# Mutations at an antibody interface with YdeE

The target is the predicted transcriptional regulator YdeE from Bacillota, possibly a single domain of it: MNTAITEKHIYGKRVRTNNQNTDAILNLWEEFLRLDLKGDVYGVYTNYESDFTGDYDLYIGTEEKLVEESNVIIPAGNYHVVEVDHNDPKGVFNAWVDIWNSDIKRAYKTDFEFYSKDGSIKIFLSVE

The starting binder is an antibody Fv: VH: QVQLQQSGPRLVRPSQTLSLTCAISGDSGNPPLAQNSWIRQSPSRGLEWLGRTFIVSFGFNDYAVSVKSRITVNPDTSRNQFTLQLNSVTPEDTALYYCARQERISEDEPFTPLKYWGQGTLVTVSS VL: QSALTQPASVSGSPGQSITISCTGTSSDDGDYDPENWYQQHPDKAPKVLLYEVSKRPSGVSSRFSGSKSGNTASLTISGLQAEDQADYHCSSYLSSFYYVFGGGTKLTVL

Predicted structure:
Amino acid sequence: MNTAITEKHIYGKRVRTNNQNTDAILNLWEEFLRLDLKGDVYGVYTNYESDFTGDYDLYIGTEEKLVEESNVIIPAGNYHVVEVDHNDPKGVFNAWVDIWNSDIKRAYKTDFEFYSKDGSIKIFLSVE
Amino acid sequence: QVQLQQSGPRLVRPSQTLSLTCAISGDSGNPPLAQNSWIRQSPSRGLEWLGRTFIVSFGFNDYAVSVKSRITVNPDTSRNQFTLQLNSVTPEDTALYYCARQERISEDEPFTPLKYWGQGTLVTVSS
Amino acid sequence: QSALTQPASVSGSPGQSITISCTGTSSDDGDYDPENWYQQHPDKAPKVLLYEVSKRPSGVSSRFSGSKSGNTASLTISGLQAEDQADYHCSSYLSSFYYVFGGGTKLTVL
């Protein structure tokens, strides 16, 4: 399912990593979660070296300017939306595995996970 | 203000699965990134942290080594609750079980203790 | 066996000061550095008493103070009162962000 997204400015923390270095990803999340911010949270993947097998930047943050270490823009555009089972502790990971095994024509521009304060989790993929 | 209310059985037979539920109410609710934990207490081991909810990219559960092979802590954000499942219990799992929520002690401090606790559920594992 | 060692019990009379110690150890999982204290009255859940060694949450009496020397934290209760009779648990964060508790200390007020 595709949806139109307006431009968003995300303020947070950043790491350059890849899917083989999961410790870097988890350490960034742990650093961010100790701040205990109450609003919507974004995990933003961008600046891909290539595809899901290569390096990228990961930003974790909020639309409010509460953490000023790094920032990123989610460009306006159409995104392919993947629903996450937020009642499964591995829901986000399983959704990514499904995406990697799919025929979705990903653009590898800017993709993001959206953690809503109302309980839902979604993944938004840039597409060709 | 957050309030935690526990429910679940008081008696479980050996080899079965112990299941407990913690209902969460109050201003913060139970968003997906909330850090909710289970803790148990016995005379021989004192307080023992068991694990927490952790649902993020590439997230893998944070569980105490002593129970890691038998435990699942599941979020249930649609019902404002989270659950504990402890498989293959033995009488050594007899304990008073608590749920708890990590929250910042104040807005000025990046410290998140186990601030809110449920009322406790005494679970006996016996034939 | 806890990686944080506390005495099993301490006692004192009203008006006295008492101190409860908590000593951490090193393990393959990381260093145990006691920093927090929880108070637990009978049949009640623990509540945060001190954090970051010596800081008090709002509503905790200044009669409770904390200090640390090396890997040993100390909780001191001055002007002991009957209501202070409770269990006291120290706790630590591991480098992998797990909680650990000491074995607990039962305080008796005589």

Binder residues carry the prefix HC (heavy chain) or LC (light chain), and residues without a prefix belong to the target. Numbering is sequential along each chain. All structures and effects described here come from computation, with no experimental testing.

The site centres on a hydrophobic patch formed by target W29, L33, V41, Y115 and I121. Around it lie the helical residue E30, the L35–D40 loop and the H86–P89 loop. The starting Fv reaches this surface mainly through its heavy-chain CDR loops and nearby framework.

## 1. HC S57V

HC S57V is predicted to impair binding severely. In CDR-H2, the serine hydrogen-bonds to W29, Y45 and E113, and through its backbone to Y115. Valine keeps only a nonpolar contact with W29. Its branched side chain has no hydroxyl and probably fits poorly among these polar groups. The starting design is retained.

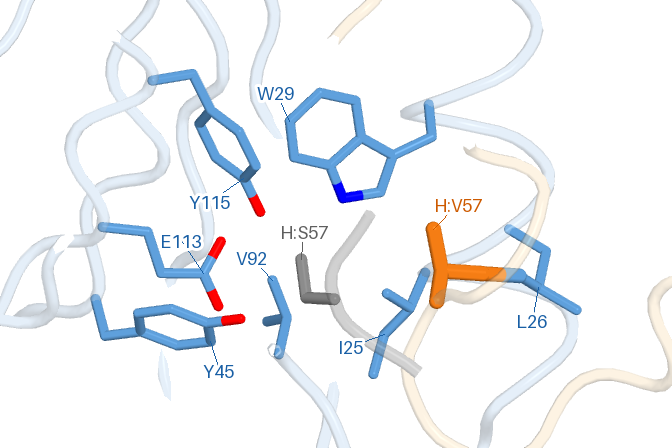
HC S57V near target W29, Y45, E113 and Y115, with the old side chain gray, the new one orange and target residues blue. Only one of the repeated predictions is pictured each time, with dashes for its possible hydrogen bonds; a bond that most other predictions lack is treated as absent in the text.

## 2. HC P32A and HC P110E

Together, HC P32A and HC P110E are expected to enhance affinity. In CDR-H1, the proline lies against G119 and I121, whereas alanine meets Y115. Nearby, HC S28 gains a hydrogen bond to K38, and HC N30 bonds to the backbone of L37 and G39, although HC S57 loses its bonds to W29 and Y45. In CDR-H3, HC P110 only grazes R34, and glutamate finds no stable partner.

Removing a proline may let CDR-H1 settle against the target loop, but neither mutation is tested alone. Both are carried forward.

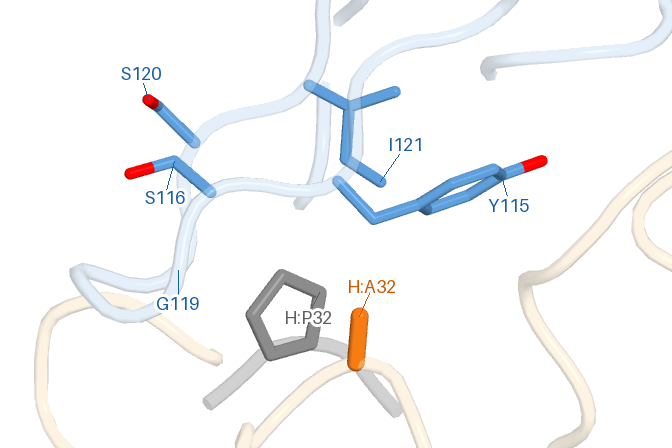
HC P32A beside target Y115, G119 and I121.

## 3. LC P34E and LC S96G

For LC P34E with LC S96G, the predicted effect is negative. LC position 34 has no lasting target contact in either form, and LC position 96 trades a marginal contact with E30 for one with R34. The clearer change is in CDR-H3, where HC I105 loses its hold on R34 and D36, despite some gains in CDR-H1. The cost may therefore be indirect, and the pair is dropped.

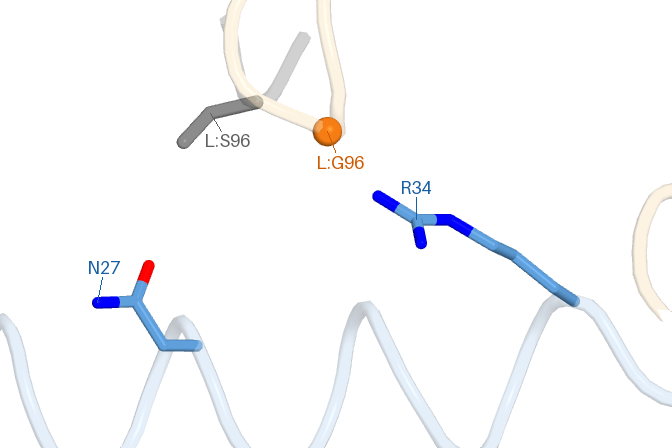
LC S96G with target N27 and R34.

## 4. HC I55L and HC V56A

Combining HC I55L and HC V56A leaves predicted binding about the same. Leucine keeps the isoleucine's contact with I121 and also reaches H86 and P89. Alanine stays against W29 and Y115 but, unlike valine, falls short of target L33. A gain and a loss within CDR-H2 may cancel. The best design so far remains mutant 2.

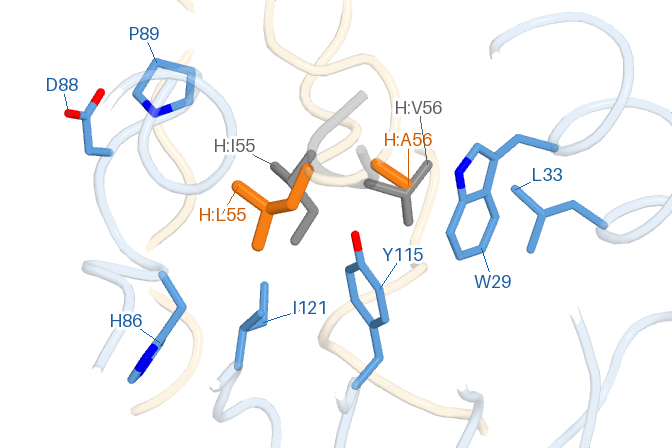
HC I55L and HC V56A among target W29, L33, H86, P89, Y115 and I121.

## 5. HC V56A

On its own, HC V56A is expected to reduce affinity. The shorter side chain again gives up target L33, while HC S57 loses contact with W29 and HC I105 with R34. Valine probably covers the hydrophobic patch more fully, and it is retained. The comparison with mutant 4 suggests that HC I55L offsets this loss, though leucine is never tested beside the valine.

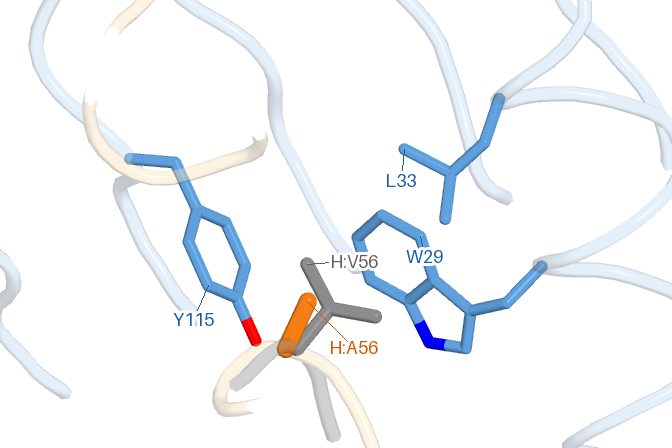
HC V56A facing target W29, L33 and Y115.

## 6. HC V56Y and LC F97L

The mutant carrying HC V56Y and LC F97L is predicted to have impaired binding. Tyrosine touches the same residues as valine (W29, L33 and Y115), so its bulk brings no new partner, and HC F54 loses target L33. In CDR-L3, leucine fails to keep the phenylalanine's contact with E30. Crowding at the patch, the missing light-chain contact or both could be responsible. Neither mutation is kept.

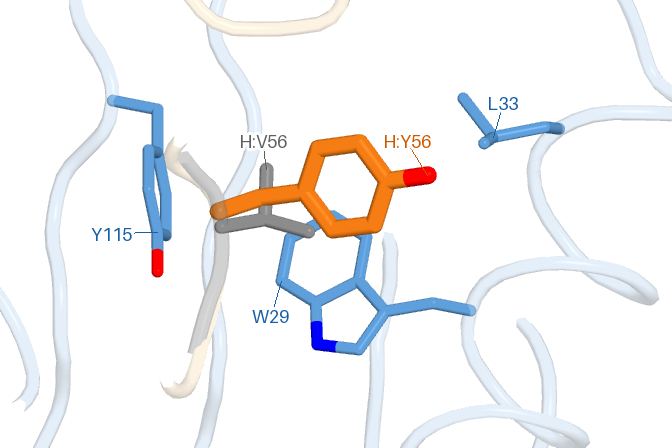
HC V56Y facing target W29, L33 and Y115.

## 7. HC I105N

The predicted effect of HC I105N is roughly neutral. This CDR-H3 isoleucine forms backbone-to-backbone hydrogen bonds with R34 and D36 and rests against R34. Asparagine preserves only the backbone bond to R34. Since a polar replacement is tolerated, the hydrophobic side chain appears to contribute little. The mutation is not adopted.

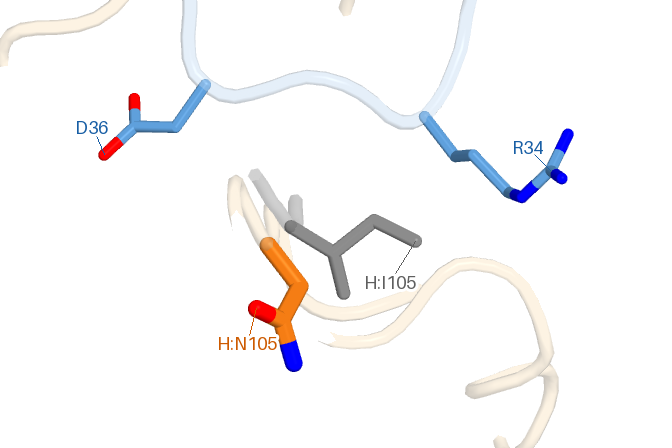
HC I105N alongside target R34 and D36.

## 8. HC I105V and HC K115A

HC I105V with HC K115A is expected to leave affinity essentially unchanged. Valine, branched like isoleucine, reproduces its contacts with R34 and D36. HC position 115 makes no persistent contact as either lysine or alanine. A salt bridge appears between HC E107 and K13 without evident net benefit, and mutant 2 stays the best design so far.

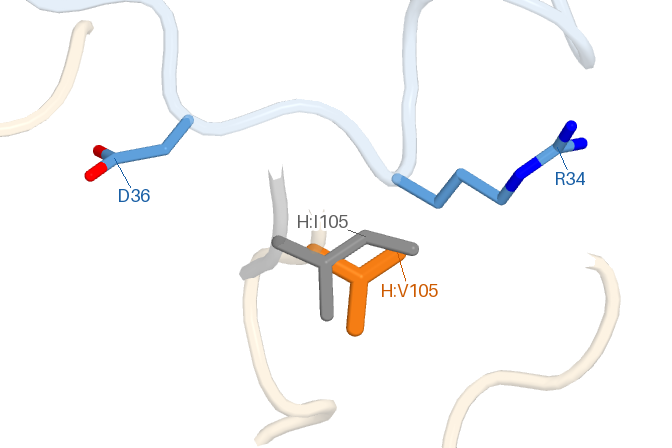
HC I105V alongside target R34 and D36.

## 9. HC F111W

HC F111W makes little difference to predicted binding. The larger ring reaches R34, which phenylalanine does not steadily contact in this design. However, HC I105 loses both its packing and its backbone bond there. The tryptophan seems to exchange one way of holding R34 for another, and it is not carried forward.

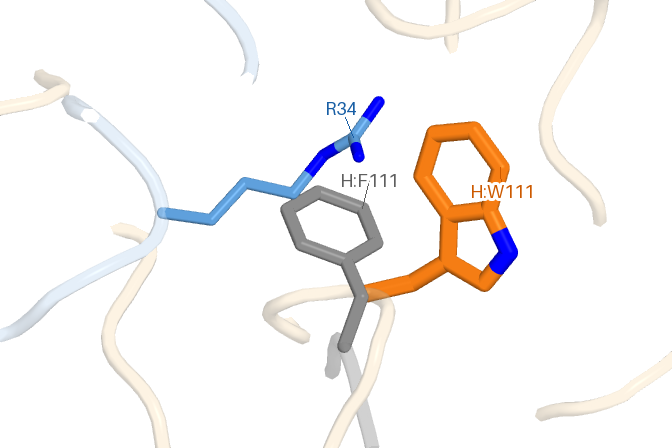
HC F111W next to target R34.

## 10. HC N30F and HC L33F

For HC N30F with HC L33F, the predicted effect is strongly negative. Beforehand, HC N30 hydrogen-bonds to the backbone of L37, G39 and Y115, and HC L33 nestles among target W29, L33, L37 and V41. The mutant cannot be placed reliably on the target, so its contacts are unknown. Phenylalanine cannot supply the asparagine's side-chain hydrogen bonds, and the added rings may overfill the space. Their separate costs are unresolved, and both are discarded.

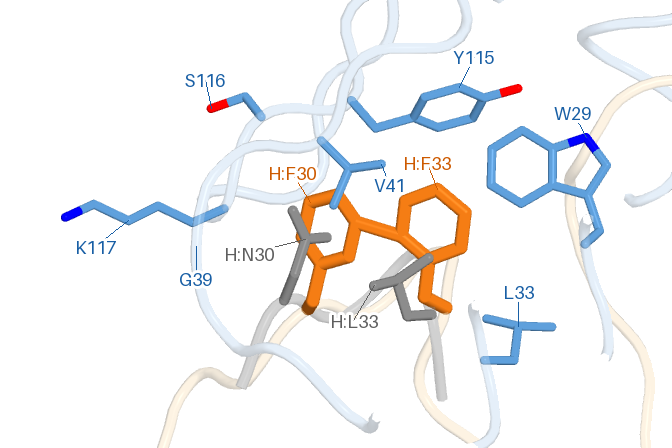
HC N30F and HC L33F with target W29, L33, G39, V41 and Y115.

## 11. HC G29Y and HC I105Q

HC G29Y and HC I105Q together are predicted to improve binding. Glycine only skims D36, L37 and K38, whereas tyrosine lies against D36 and L37 and hydrogen-bonds to the backbone of target L33. Glutamine keeps the backbone bonds to R34 and D36 while shifting its packing from R34 to L35. HC A32 also gains G119 and I121, and HC L33 gains Y115.

The earlier tolerance at HC position 105 makes tyrosine a plausible contributor, but this pair does not separate the effects. The mutant becomes the best design so far.

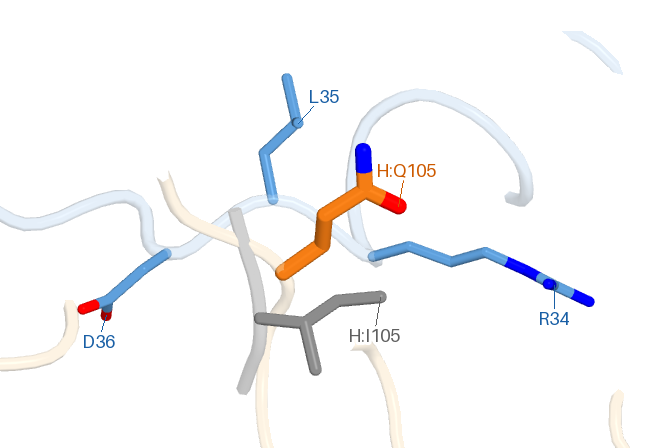
HC I105Q along target R34, L35 and D36.

## 12. HC Y29V

HC Y29V is expected to reduce affinity relative to mutant 11. Like the original glycine, valine makes only glancing contact with D36–K38, and the bond to the target L33 backbone disappears. Further away, framework residue HC T77 loses its hydrogen bonds to H86 and N87. This position seems to need the reach and hydroxyl of tyrosine more than simple hydrophobicity, and HC Y29 stays.

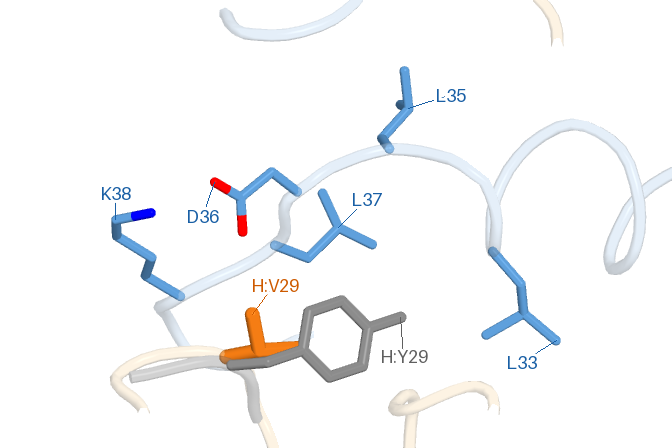
HC Y29V near target L33, D36, L37 and K38.

## 13. HC N61R

The predicted effect of HC N61R is positive. Asparagine touches P89, whereas arginine engages the target helix, forming a salt bridge with D23, lying along L26 and hydrogen-bonding to N27. A long aliphatic stem with a charged tip appears well matched to this mixed surface.

HC I55 gains I121, and HC N74 takes up contact with P89. HC S57 loses its bonds to W29, Y45 and E113, so the penalty in mutant 1 may reflect the fit of valine as much as missing hydrogen bonds. HC N61R joins the best design so far.

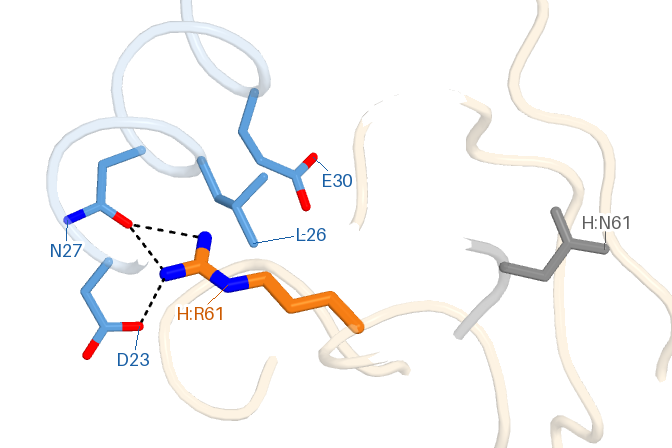
HC N61R with target D23, L26, N27 and E30, with the old binder superimposed on the new pose.

## 14. HC R61N and HC F111Q

Pairing HC R61N with HC F111Q is predicted to impair binding. The reversion removes the contacts with D23, L26 and N27, leaving a faint one with P89. HC F111 rests against R34 in the best design so far, and glutamine loses that contact. The outcome agrees with the benefit of arginine in mutant 13, although the glutamine's share is unknown. Neither mutation is kept.

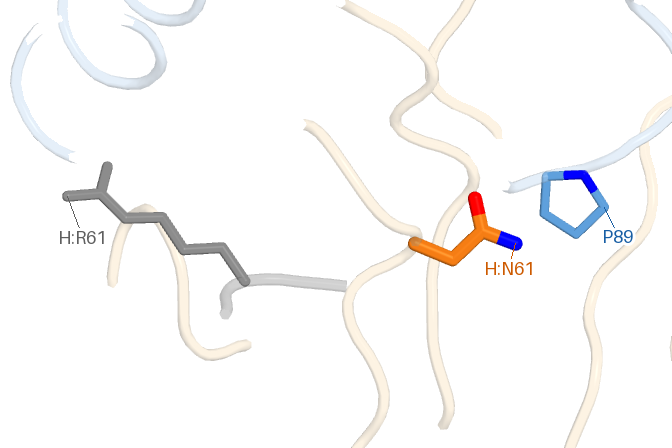
HC R61N near target P89, with the old binder superimposed on the new pose.

## 15. HC I55H and HC R104W

HC I55H with HC R104W is expected to reduce affinity sharply. Histidine keeps I121 but trades P89 for H86, to whose backbone it hydrogen-bonds. Tryptophan leaves the arginine's partner, D36, for target L33 and R34. Meanwhile, the salt bridge between HC R52 and E30 breaks, HC Y29 loses D36, and HC Q35 loses target L33. The new contacts apparently come at the expense of established ones, though neither mutation can be singled out. Mutant 13 is retained.

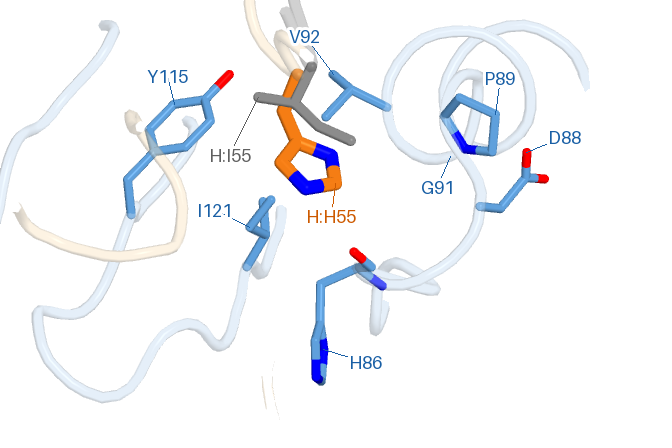
HC I55H among target H86, P89, Y115 and I121.

## 16. HC I55R and HC V56N

HC I55R and HC V56N together have a large negative predicted effect. The original side chains make nonpolar contacts, HC I55 with P89 and I121, and HC V56 with W29 and Y115. No dependable bound arrangement emerges for the mutant. Burying a charge and an amide against this hydrophobic surface is a likely cause, and the pair is discarded.

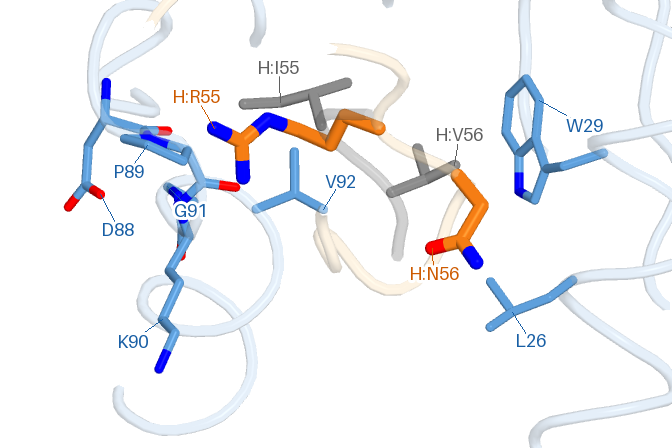
HC I55R and HC V56N near target W29, D88, P89 and V92, with the mutant overlaid on the earlier design's pose.

## The final design

Mutant 13 is the best overall and is predicted to bind far better than the starting Fv. It carries HC G29Y, HC P32A, HC N61R, HC I105Q and HC P110E.

Its sequence is: VH: QVQLQQSGPRLVRPSQTLSLTCAISGDSYNPALAQNSWIRQSPSRGLEWLGRTFIVSFGFRDYAVSVKSRITVNPDTSRNQFTLQLNSVTPEDTALYYCARQERQSEDEEFTPLKYWGQGTLVTVSS VL: QSALTQPASVSGSPGQSITISCTGTSSDDGDYDPENWYQQHPDKAPKVLLYEVSKRPSGVSSRFSGSKSGNTASLTISGLQAEDQADYHCSSYLSSFYYVFGGGTKLTVL

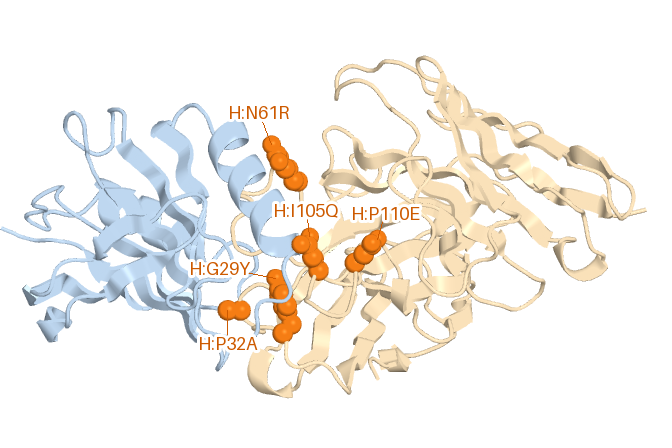
The whole final complex, with the target pale blue, the binder pale orange and side chains that differ from the start as orange spheres.

## What the target wants from a binder

The predictions favor moderately sized nonpolar side chains over the central patch, supplied by HC A32, HC L33, HC I55 and HC V56. Around them, they favor residues that reach the target's backbone or polar side chains. Tyrosine at HC 29 and asparagine at HC 30 hold the L33–G39 stretch, while arginines at HC 61 and HC 52 pair with D23 and E30. HC position 105 appears to work mainly through its backbone and accepts varied side chains. Framework residues HC P75 and HC T77 cover the H86–P89 loop, and the rings of HC F111 and LC F97 meet the helix.

The predictions disfavor valine in place of HC S57 or HC Y29, and alanine alone at HC 56. They also weigh heavily against several combinations: phenylalanines at HC 30 and HC 33, arginine and asparagine at HC 55 and HC 56, and histidine at HC 55 with tryptophan at HC 104. Added bulk looks most useful where it reaches new partners without crowding the hydrophobic centre.